The starting design was a 90-residue minibinder directed at a META domain-containing protein from Tateyamaria. All binding effects and structures described here were predicted by computation, not measured.

Target sequence: MIRQCILAAAIVAAAACKSTAAGSGYGGPDTVWRLTTIDGAPAQAKTTLTFPNPGRIAGRAPCNSYFGPLNGTFPRFDAPAIASTRRACPDRSLESRYFAALRAAKSATRNGDTLILSDGSGRQRAVFKRAE

Starting binder sequence: SKEELREYIKLLNEYMNAAEKNPSPEMDKKGKELIKKYKPFLKEKFGDGFDKVIFEPMKNEDGKEVPQPFFILKPFEEMEKKMEEYLKSN

A model of the two together, with the target as the first chain:
Amino acid sequence: MIRQCILAAAIVAAAACKSTAAGSGYGGPDTVWRLTTIDGAPAQAKTTLTFPNPGRIAGRAPCNSYFGPLNGTFPRFDAPAIASTRRACPDRSLESRYFAALRAAKSATRNGDTLILSDGSGRQRAVFKRAE
Amino acid sequence: SKEELREYIKLLNEYMNAAEKNPSPEMDKKGKELIKKYKPFLKEKFGDGFDKVIFEPMKNEDGKEVPQPFFILKPFEEMEKKMEEYLKSN
Repeated sequence: MIRQCILAAAIVAAAACKSTAAGSGYGGPDTVWRLTTIDGAPAQAKTTLTFPNPGRIAGRAPCNSYFGPLNGTFPRFDAPAIASTRRACPDRSLESRYFAALRAAKSATRNGDTLILSDGSGRQRAVFKRAE
Repeated sequence: SKEELREYIKLLNEYMNAAEKNPSPEMDKKGKELIKKYKPFLKEKFGDGFDKVIFEPMKNEDGKEVPQPFFILKPFEEMEKKMEEYLKSN
């Protein structure tokens, strides 16, 4: 009898661990945002943004991986200190524009599977579509 | 010297590729030693872009997380410009 109660408690704890921890407008830690537009132009690189933990962004830029702190909560976006690997790549110009857009962003808007990052003047700097 | 800078650039790229394919504690140590070896030269010539290097996981082709050196971008991009100018200064 006691062992069945332990099993039931373990099942409940496992279900609680599966909850979407982020709870913010960015989705959960498994949500992947794929870049579709940068500064009003279509983006063709496989560039992603994720929110793996509270206060952190991470993802893939055109040639490099990146992460950084995220200040504030949705809809405030403030990513002041992005760190990246430094592989040489032909898409470096697009990558630099992407990182500049992330650093300039001050706010986020979400409409379903679309995430938009805007700067302090309200200009849209990056548009993402939810990948998975 | 320019030769030292070219050597560093070559070795860093080779390290990053090798570490991604063959992650190990020995490879992580090799990467930290490479950064430590060149940091005084790079800092003296090009500024503080190398003051903070962070080893953080990145997924490789097999989905495994491997530590890789990450660089704080704003100061590093400024330093990269100086490095390019230095190589062209002959």

The binder's second strand lay along the target, with Phe70 spread over target Ser65 to Phe67 and Ala83 to Thr85. Binder Phe71 and Leu73 formed backbone hydrogen bonds with target Ser84 and Ile82, respectively. From the first strand, Ile54 and Glu56 rested on target Phe67, and Met58 on target Ser65. The first helix met target Thr85 and Arg87, while glutamates of the third helix paired with target Arg86, Arg92 and Arg103.

Each round tested one or more replacements in the incumbent, the best design up to that point.

## Round 1: Positions 70 and 71

Owing to Phe70His + Phe71Tyr, the complex was predicted to weaken. No reliable pose emerged. Phe70 had covered a broad target patch and Phe71 had lain against target Arg86, so added polarity may have suited these strand positions poorly, although neither replacement was tested alone. The starting design remained the incumbent.

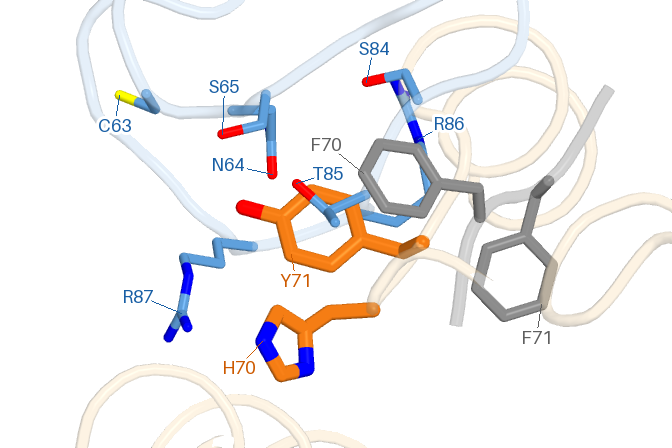
Phe70His + Phe71Tyr, overlaid on the earlier pose near target Ser65 and Ser84 to Arg87, with old side chains gray, new ones orange and target residues blue. Each close-up shows one of several predicted models, with close polar atoms joined by dashes; the discussion ignores those that don't recur across predictions.

## Round 2: Position 12

Judged against the incumbent, Leu12His conferred improved predicted binding and was adopted. This first-helix leucine had made no consistent target contact, whereas histidine hydrogen-bonded to the backbone of target Arg86. A polar ring able to reach an exposed loop backbone plausibly supplied the gain.

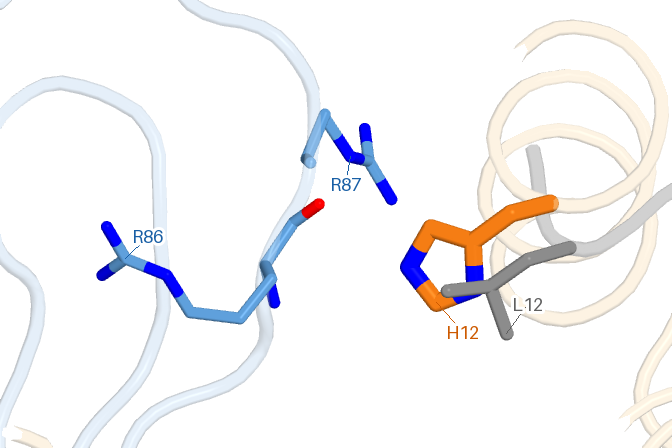
Leu12His beside target Arg86 and Arg87.

## Round 3: Position 5

Modelling Leu5Ala suggested better binding, and it was carried forward. Neither side chain touched the target steadily. Farther along the first helix, Met16 and Glu20 gained packing against target Arg86 and Arg87, while Asn13 and Asn17 lost hydrogen bonds to target Ala88 and Arg87. The helix may have settled differently, but this exchange did not clearly explain the improvement.

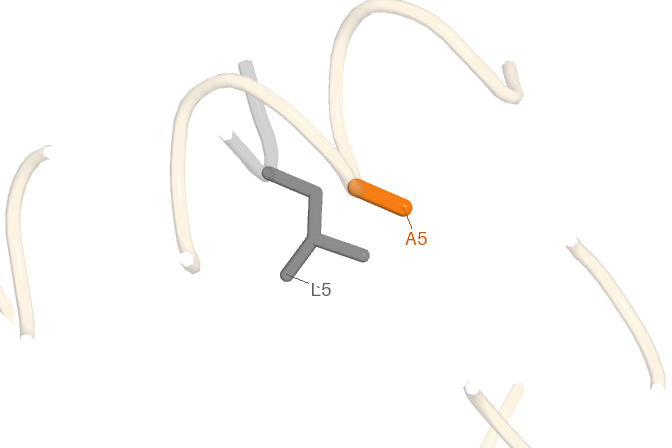
Leu5Ala, with no target residue near enough to draw.

## Round 4: Positions 71 and 76

The binder bearing Phe71Gln + Phe76Lys was predicted to engage the target far less tightly than the incumbent and was discarded. It could not be placed with confidence. Both rings had packed against target Arg86, an arrangement that suits arginine's flat, charged end. Their loss, with a like charge introduced nearby, probably removed that support.

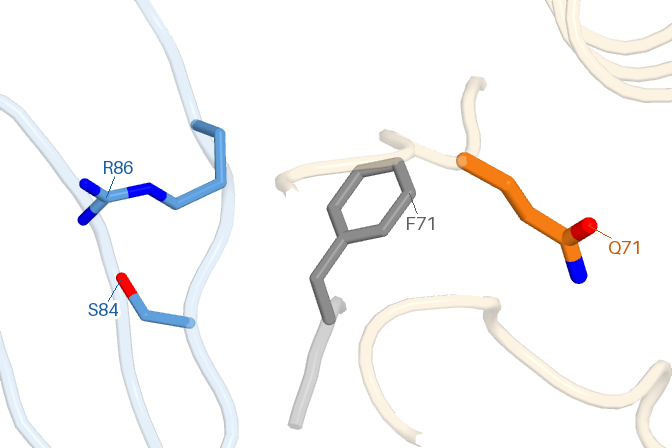
Phe71Gln, superimposed on the earlier pose beside target Ser84 and Arg86.

## Round 5: Positions 70 and 77

Owing to Phe70Leu + Glu77Tyr, the modelled complex weakened greatly, and the incumbent stood. The pose became uncertain. Leucine offered less flat surface for the patch around target Phe67, and tyrosine could not reproduce Glu77's salt bridge to target Arg103. Either change might have been responsible.

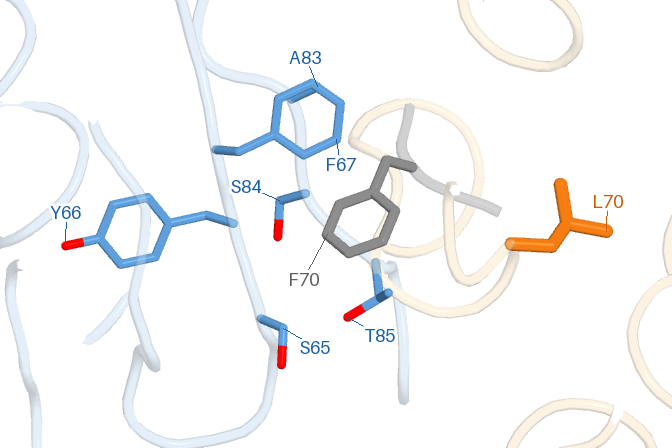
Phe70Leu, overlaid on the earlier pose against target Ser65 to Phe67 and Ala83 to Thr85.

## Round 6: Positions 55 and 72

Relative to the incumbent, Phe55Trp + Ile72Leu improved predicted binding, and both were kept. Position 55 stayed out of steady contact, while Leu72 brushed target Ala81 as well as Ile82 and Ala83. Binder Asn13 regained its bond to the target Ala88 backbone, but His12 lost its bond, and the packing gained in round 3 disappeared. The contacts left the benefit unexplained.

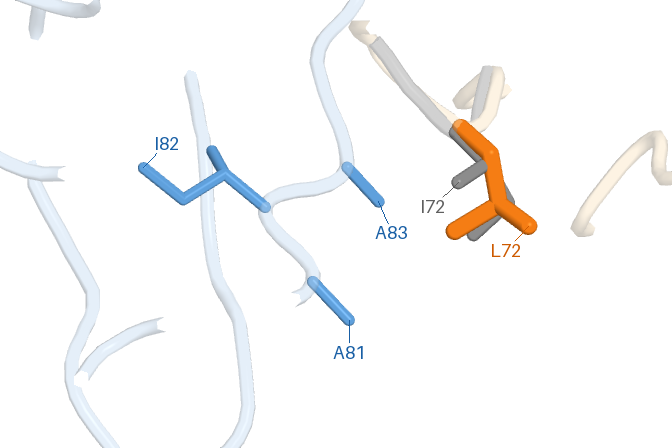
Ile72Leu alongside target Ala81, Ile82 and Ala83.

## Round 7: Position 16

Evaluation of Met16Lys suggested much poorer binding, and methionine was retained. The variant had no dependable pose. Met16 had rested on target Thr85, at the start of a loop carrying Arg86 and Arg87. Lysine likely exchanged useful nonpolar packing for charge repulsion.

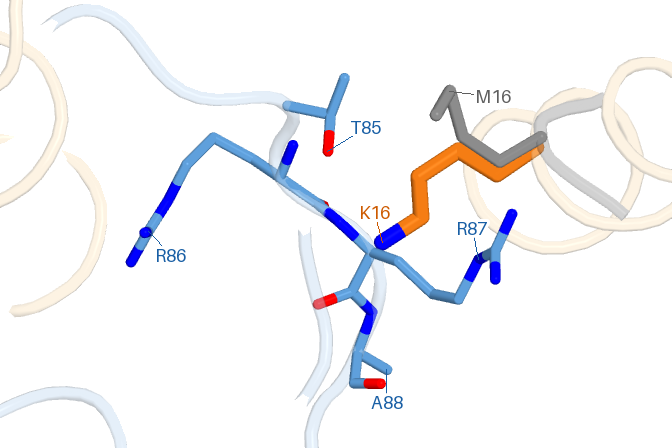
Met16Lys, placed on the earlier pose beside target Thr85 to Ala88.

## Round 8: Positions 20 and 61

The binder bearing Glu20Gln + Glu61Phe was expected to hold the target less tightly than the incumbent and was set aside. Gln20 still packed against target Arg87, but a neutral hydrogen bond took the place of the salt bridge. In a binder loop, Phe61 lost the glutamate's packing on target Val32 and Thr48 and its hydrogen bond to the latter. These losses apparently outweighed the return of His12's bond to target Arg86.

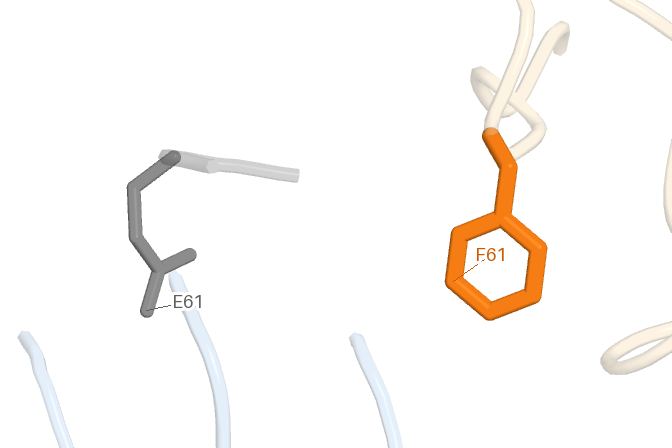
Glu61Phe, with the old binder laid onto the new pose and no target residue close enough to show.

## Round 9: Position 54

With Ile54Val, the complex was predicted to weaken, so isoleucine stayed. Both side chains packed against target Phe67. Valine is one carbon shorter and presumably covered the ring less fully, a difference that the mere presence of a contact would not reveal.

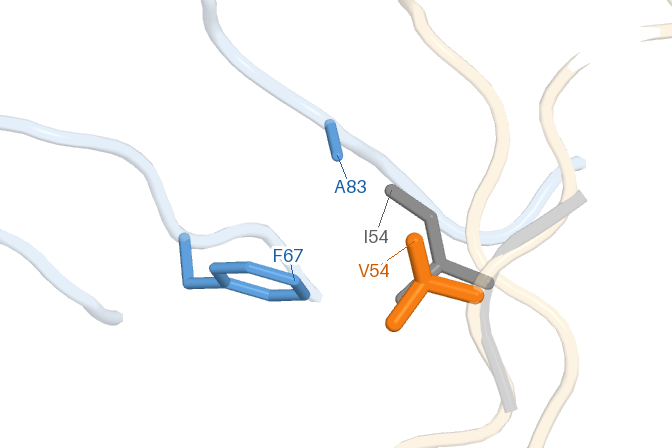
Ile54Val near target Phe67 and Ala83.

## Round 10: Positions 54, 60 and 76

Judged against the incumbent, Ile54Thr + Asn60Gln + Phe76Tyr diminished predicted binding and was rejected. Thr54 no longer held target Phe67, Gln60 lost a marginal contact with target Arg60, and Tyr76 preserved the packing on target Arg86. Binder Leu72 settled onto target Ala81, but Glu56 lost its salt bridge to target Arg56, and Asn13 its packing on target Ala88. Given round 9, the smaller, polar threonine was a plausible cause, though not an isolated one.

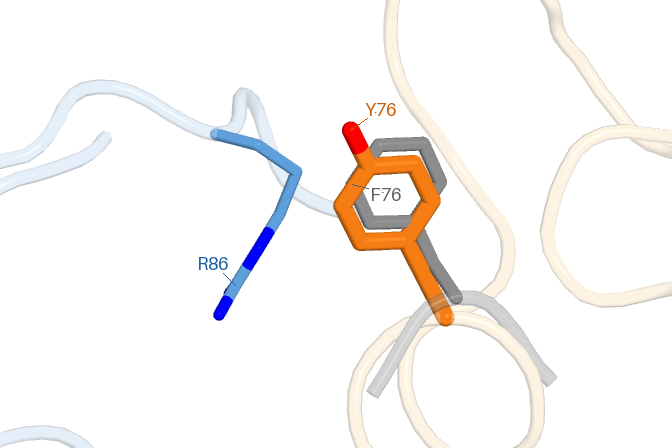
Phe76Tyr next to target Arg86.

## Round 11: Positions 64 and 76

Modelling Lys64Gln + Phe76Tyr suggested better binding, and this variant became the incumbent. Position 64 had no steady contact before or after, Tyr76 again lay against target Arg86, and binder Met58 regained packing on target Ser65. Tyrosine was thus compatible with this site, and removing a positive charge may have helped against an arginine-rich surface, but the two effects were not separated.

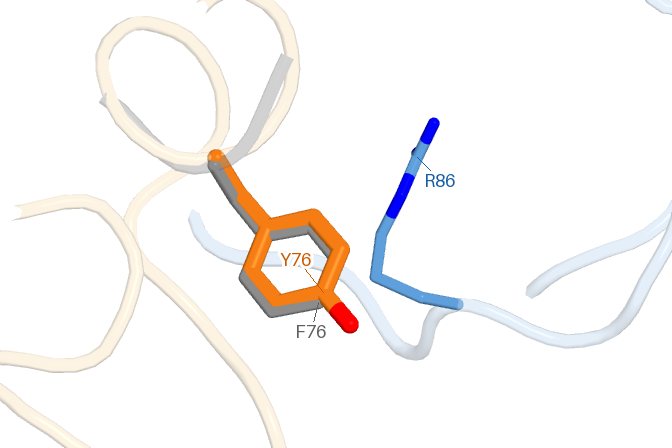
Phe76Tyr with target Arg86.

## Round 12: Positions 73 and 80

The binder bearing Leu73Gly + Glu80Lys was predicted to bind far less tightly than the incumbent and was dropped. Leu73 had packed against target Ile82, Arg86 and Phe99. Glycine only grazed Ile82 and lost the backbone hydrogen bond to it, while Lys80 forfeited the salt bridge to target Arg86. New packing of binder Leu72 on target Ala83 apparently could not offset losing both a nonpolar anchor and a charge pair.

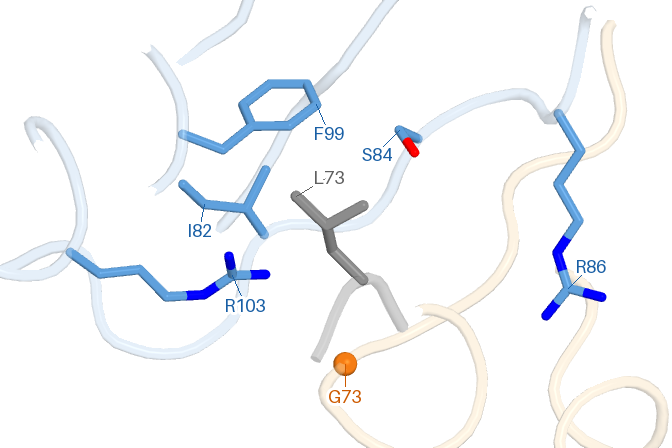
Leu73Gly among target Ile82, Ser84, Arg86, Phe99 and Arg103.

## Round 13: Positions 58, 68 and 74

Owing to Met58Val + Gln68Leu + Lys74Ala, the modelled complex strengthened, and all three were carried forward. Leu68 packed against target Thr85, which glutamine had only skimmed, while Val58 drew back from target Ser65. Ala74 lightly touched target Arg103, and binder Leu73 shifted its packing from target Arg86 to Arg103. Closer nonpolar contact and the removal of a lysine near an arginine were both reasonable explanations.

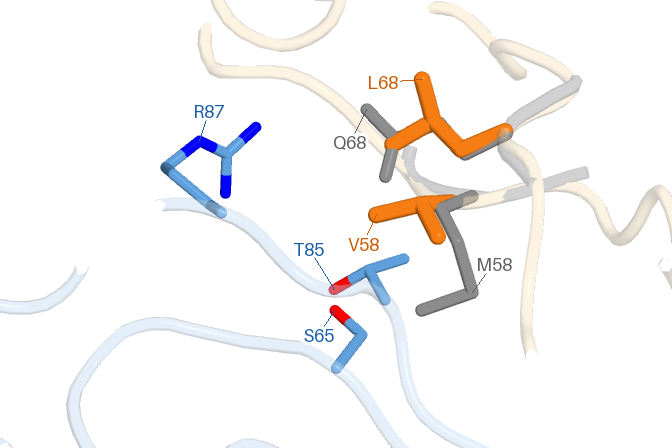
Met58Val + Gln68Leu near target Ser65, Thr85 and Arg87.

## Round 14: Position 73

Compared with the incumbent, Leu73Asp reduced predicted binding and was not kept. Aspartate retained the backbone bond to target Ile82 and contact with Ile82 and Phe99, adding salt bridges to target Arg86 and Arg103 and a backbone hydrogen bond with Arg86. Binder Glu77, however, traded its bridge to target Arg103 for a hydrogen bond to Ser96. The new pairs probably did not repay the cost of placing a charge against nonpolar residues.

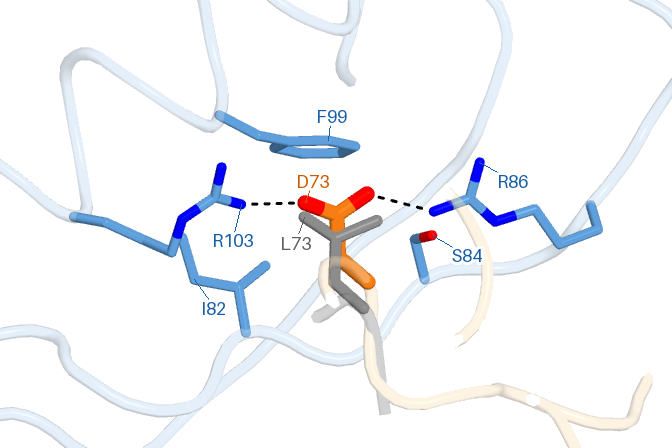
Leu73Asp surrounded by target Ile82, Ser84, Arg86, Phe99 and Arg103.

## Round 15: Positions 8 and 66

Evaluation of Tyr8Trp + Val66Ala suggested better binding, and the pair entered the incumbent. Neither position, in the first helix and second strand respectively, contacted the target consistently before or after. An effect on the binder's own fold was possible, but the contacts offered no explanation.

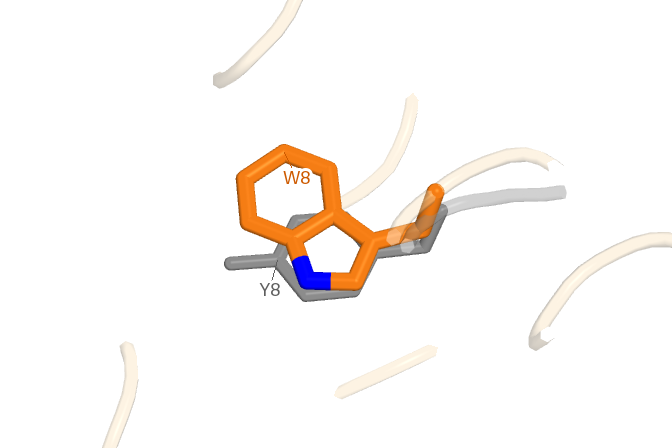
Tyr8Trp, with no target residue within drawing range.

## Round 16: Positions 69, 76 and 77

The binder bearing Pro69Leu + Tyr76Leu + Glu77Gln was expected to engage the target much less tightly than the incumbent, which remained in place. No trustworthy pose was obtained. The replacements removed a rigid proline bordering target Ser84 and Thr85, the ring against target Arg86, and the charge paired with target Arg103. Their separate costs could not be assigned.

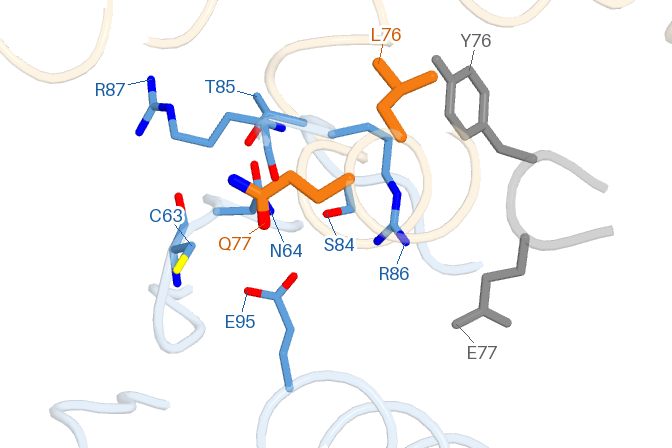
Tyr76Leu + Glu77Gln, overlaid on the earlier pose near target Ser84 to Arg87 and Glu95.

## Round 17: Positions 56 and 73

With Glu56Val + Leu73Phe, the predicted complex weakened sharply, and both were rejected. Val56 still rested on target Phe67 but could not pair with target Arg56. Phe73 kept its backbone bond to target Ile82 while losing the packing against it. Binder Leu68 also left target Thr85, and Glu77 lost its bridge to target Arg103, suggesting a wider disturbance of the fit.

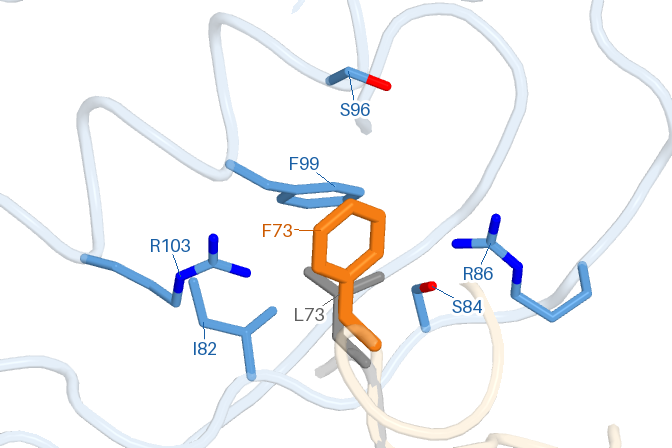
Leu73Phe near target Ile82, Arg86, Phe99 and Arg103.

## Round 18: Positions 71, 72 and 80

Judged against the incumbent, Phe71Gln + Leu72Val + Glu80Gln greatly diminished predicted binding and was discarded. Its placement on the target was unresolved. Leu72 had made only glancing contacts, so the likelier cause lay at target Arg86, which lost both the Phe71 ring and the Glu80 charge.

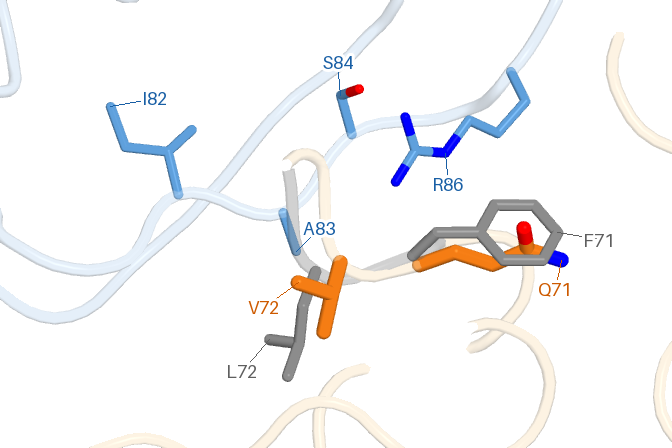
Phe71Gln + Leu72Val beside target Ile82, Ala83, Ser84 and Arg86.

## Round 19: Position 73

Modelling Leu73Phe alone suggested poorer binding, and leucine was retained. The ring kept the backbone bond and packed against target Ile82 and Phe99, but lost target Arg86 and Arg103, while binder Leu72 gained contact with target Ala81. Phenylalanine apparently fitted this site less well. The steeper decline in round 17, from the same incumbent, implied an additional cost from Glu56Val.

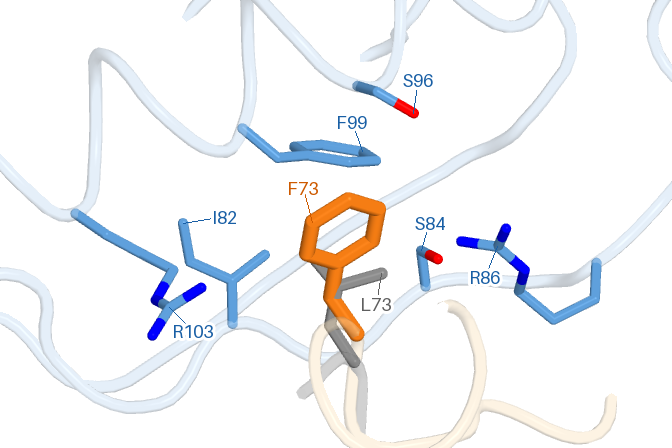
Leu73Phe with target Ile82, Ser84, Arg86, Ser96, Phe99 and Arg103.

## The final design

The incumbent from round 15 was the best overall, with a confidently modelled interface and far better predicted binding than the start. It carried Leu5Ala + Tyr8Trp + Leu12His + Phe55Trp + Met58Val + Lys64Gln + Val66Ala + Gln68Leu + Ile72Leu + Lys74Ala + Phe76Tyr.

Final binder sequence: SKEEAREWIKLHNEYMNAAEKNPSPEMDKKGKELIKKYKPFLKEKFGDGFDKVIWEPVKNEDGQEAPLPFFLLAPYEEMEKKMEEYLKSN

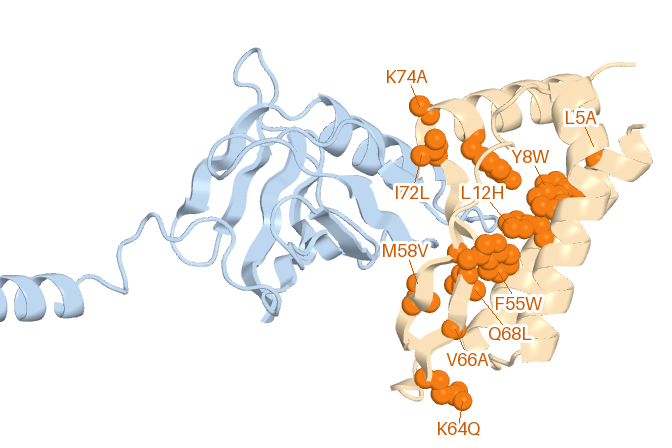
The final complex, with the target pale blue, the binder pale orange and side chains that differ from the start as orange spheres.

## What the predictions favored

The predictions favored a binder whose backbone paired with target Ile82 and Ser84, supported by well-fitted nonpolar side chains: Phe70 across the target strands, Ile54 on target Phe67, and Met16 and Leu68 on target Thr85. Beside target Ile82 and Phe99, binder position 73 preferred leucine to both aspartate and phenylalanine.

Around this core, the target's arginines were best met by aromatic rings and acids. Target Arg86 took the binder's Phe71, Tyr76 and Glu80. Binder Glu20 paired with target Arg60 and Arg87, Glu56 with target Arg56, Glu77 with target Arg103, and Glu84, which was never varied, with target Arg92. Binder Asn13 and Asn17 added hydrogen bonds to the target loop. Much of this evidence came from combined replacements, and several gains arose at positions without steady target contact.

The models argued against placing lysine near the target's arginine loop, neutralizing the paired glutamates, giving up the rings at binder positions 70, 71 and 76, shortening Ile54, or trading a fitted nonpolar side chain for extra salt bridges.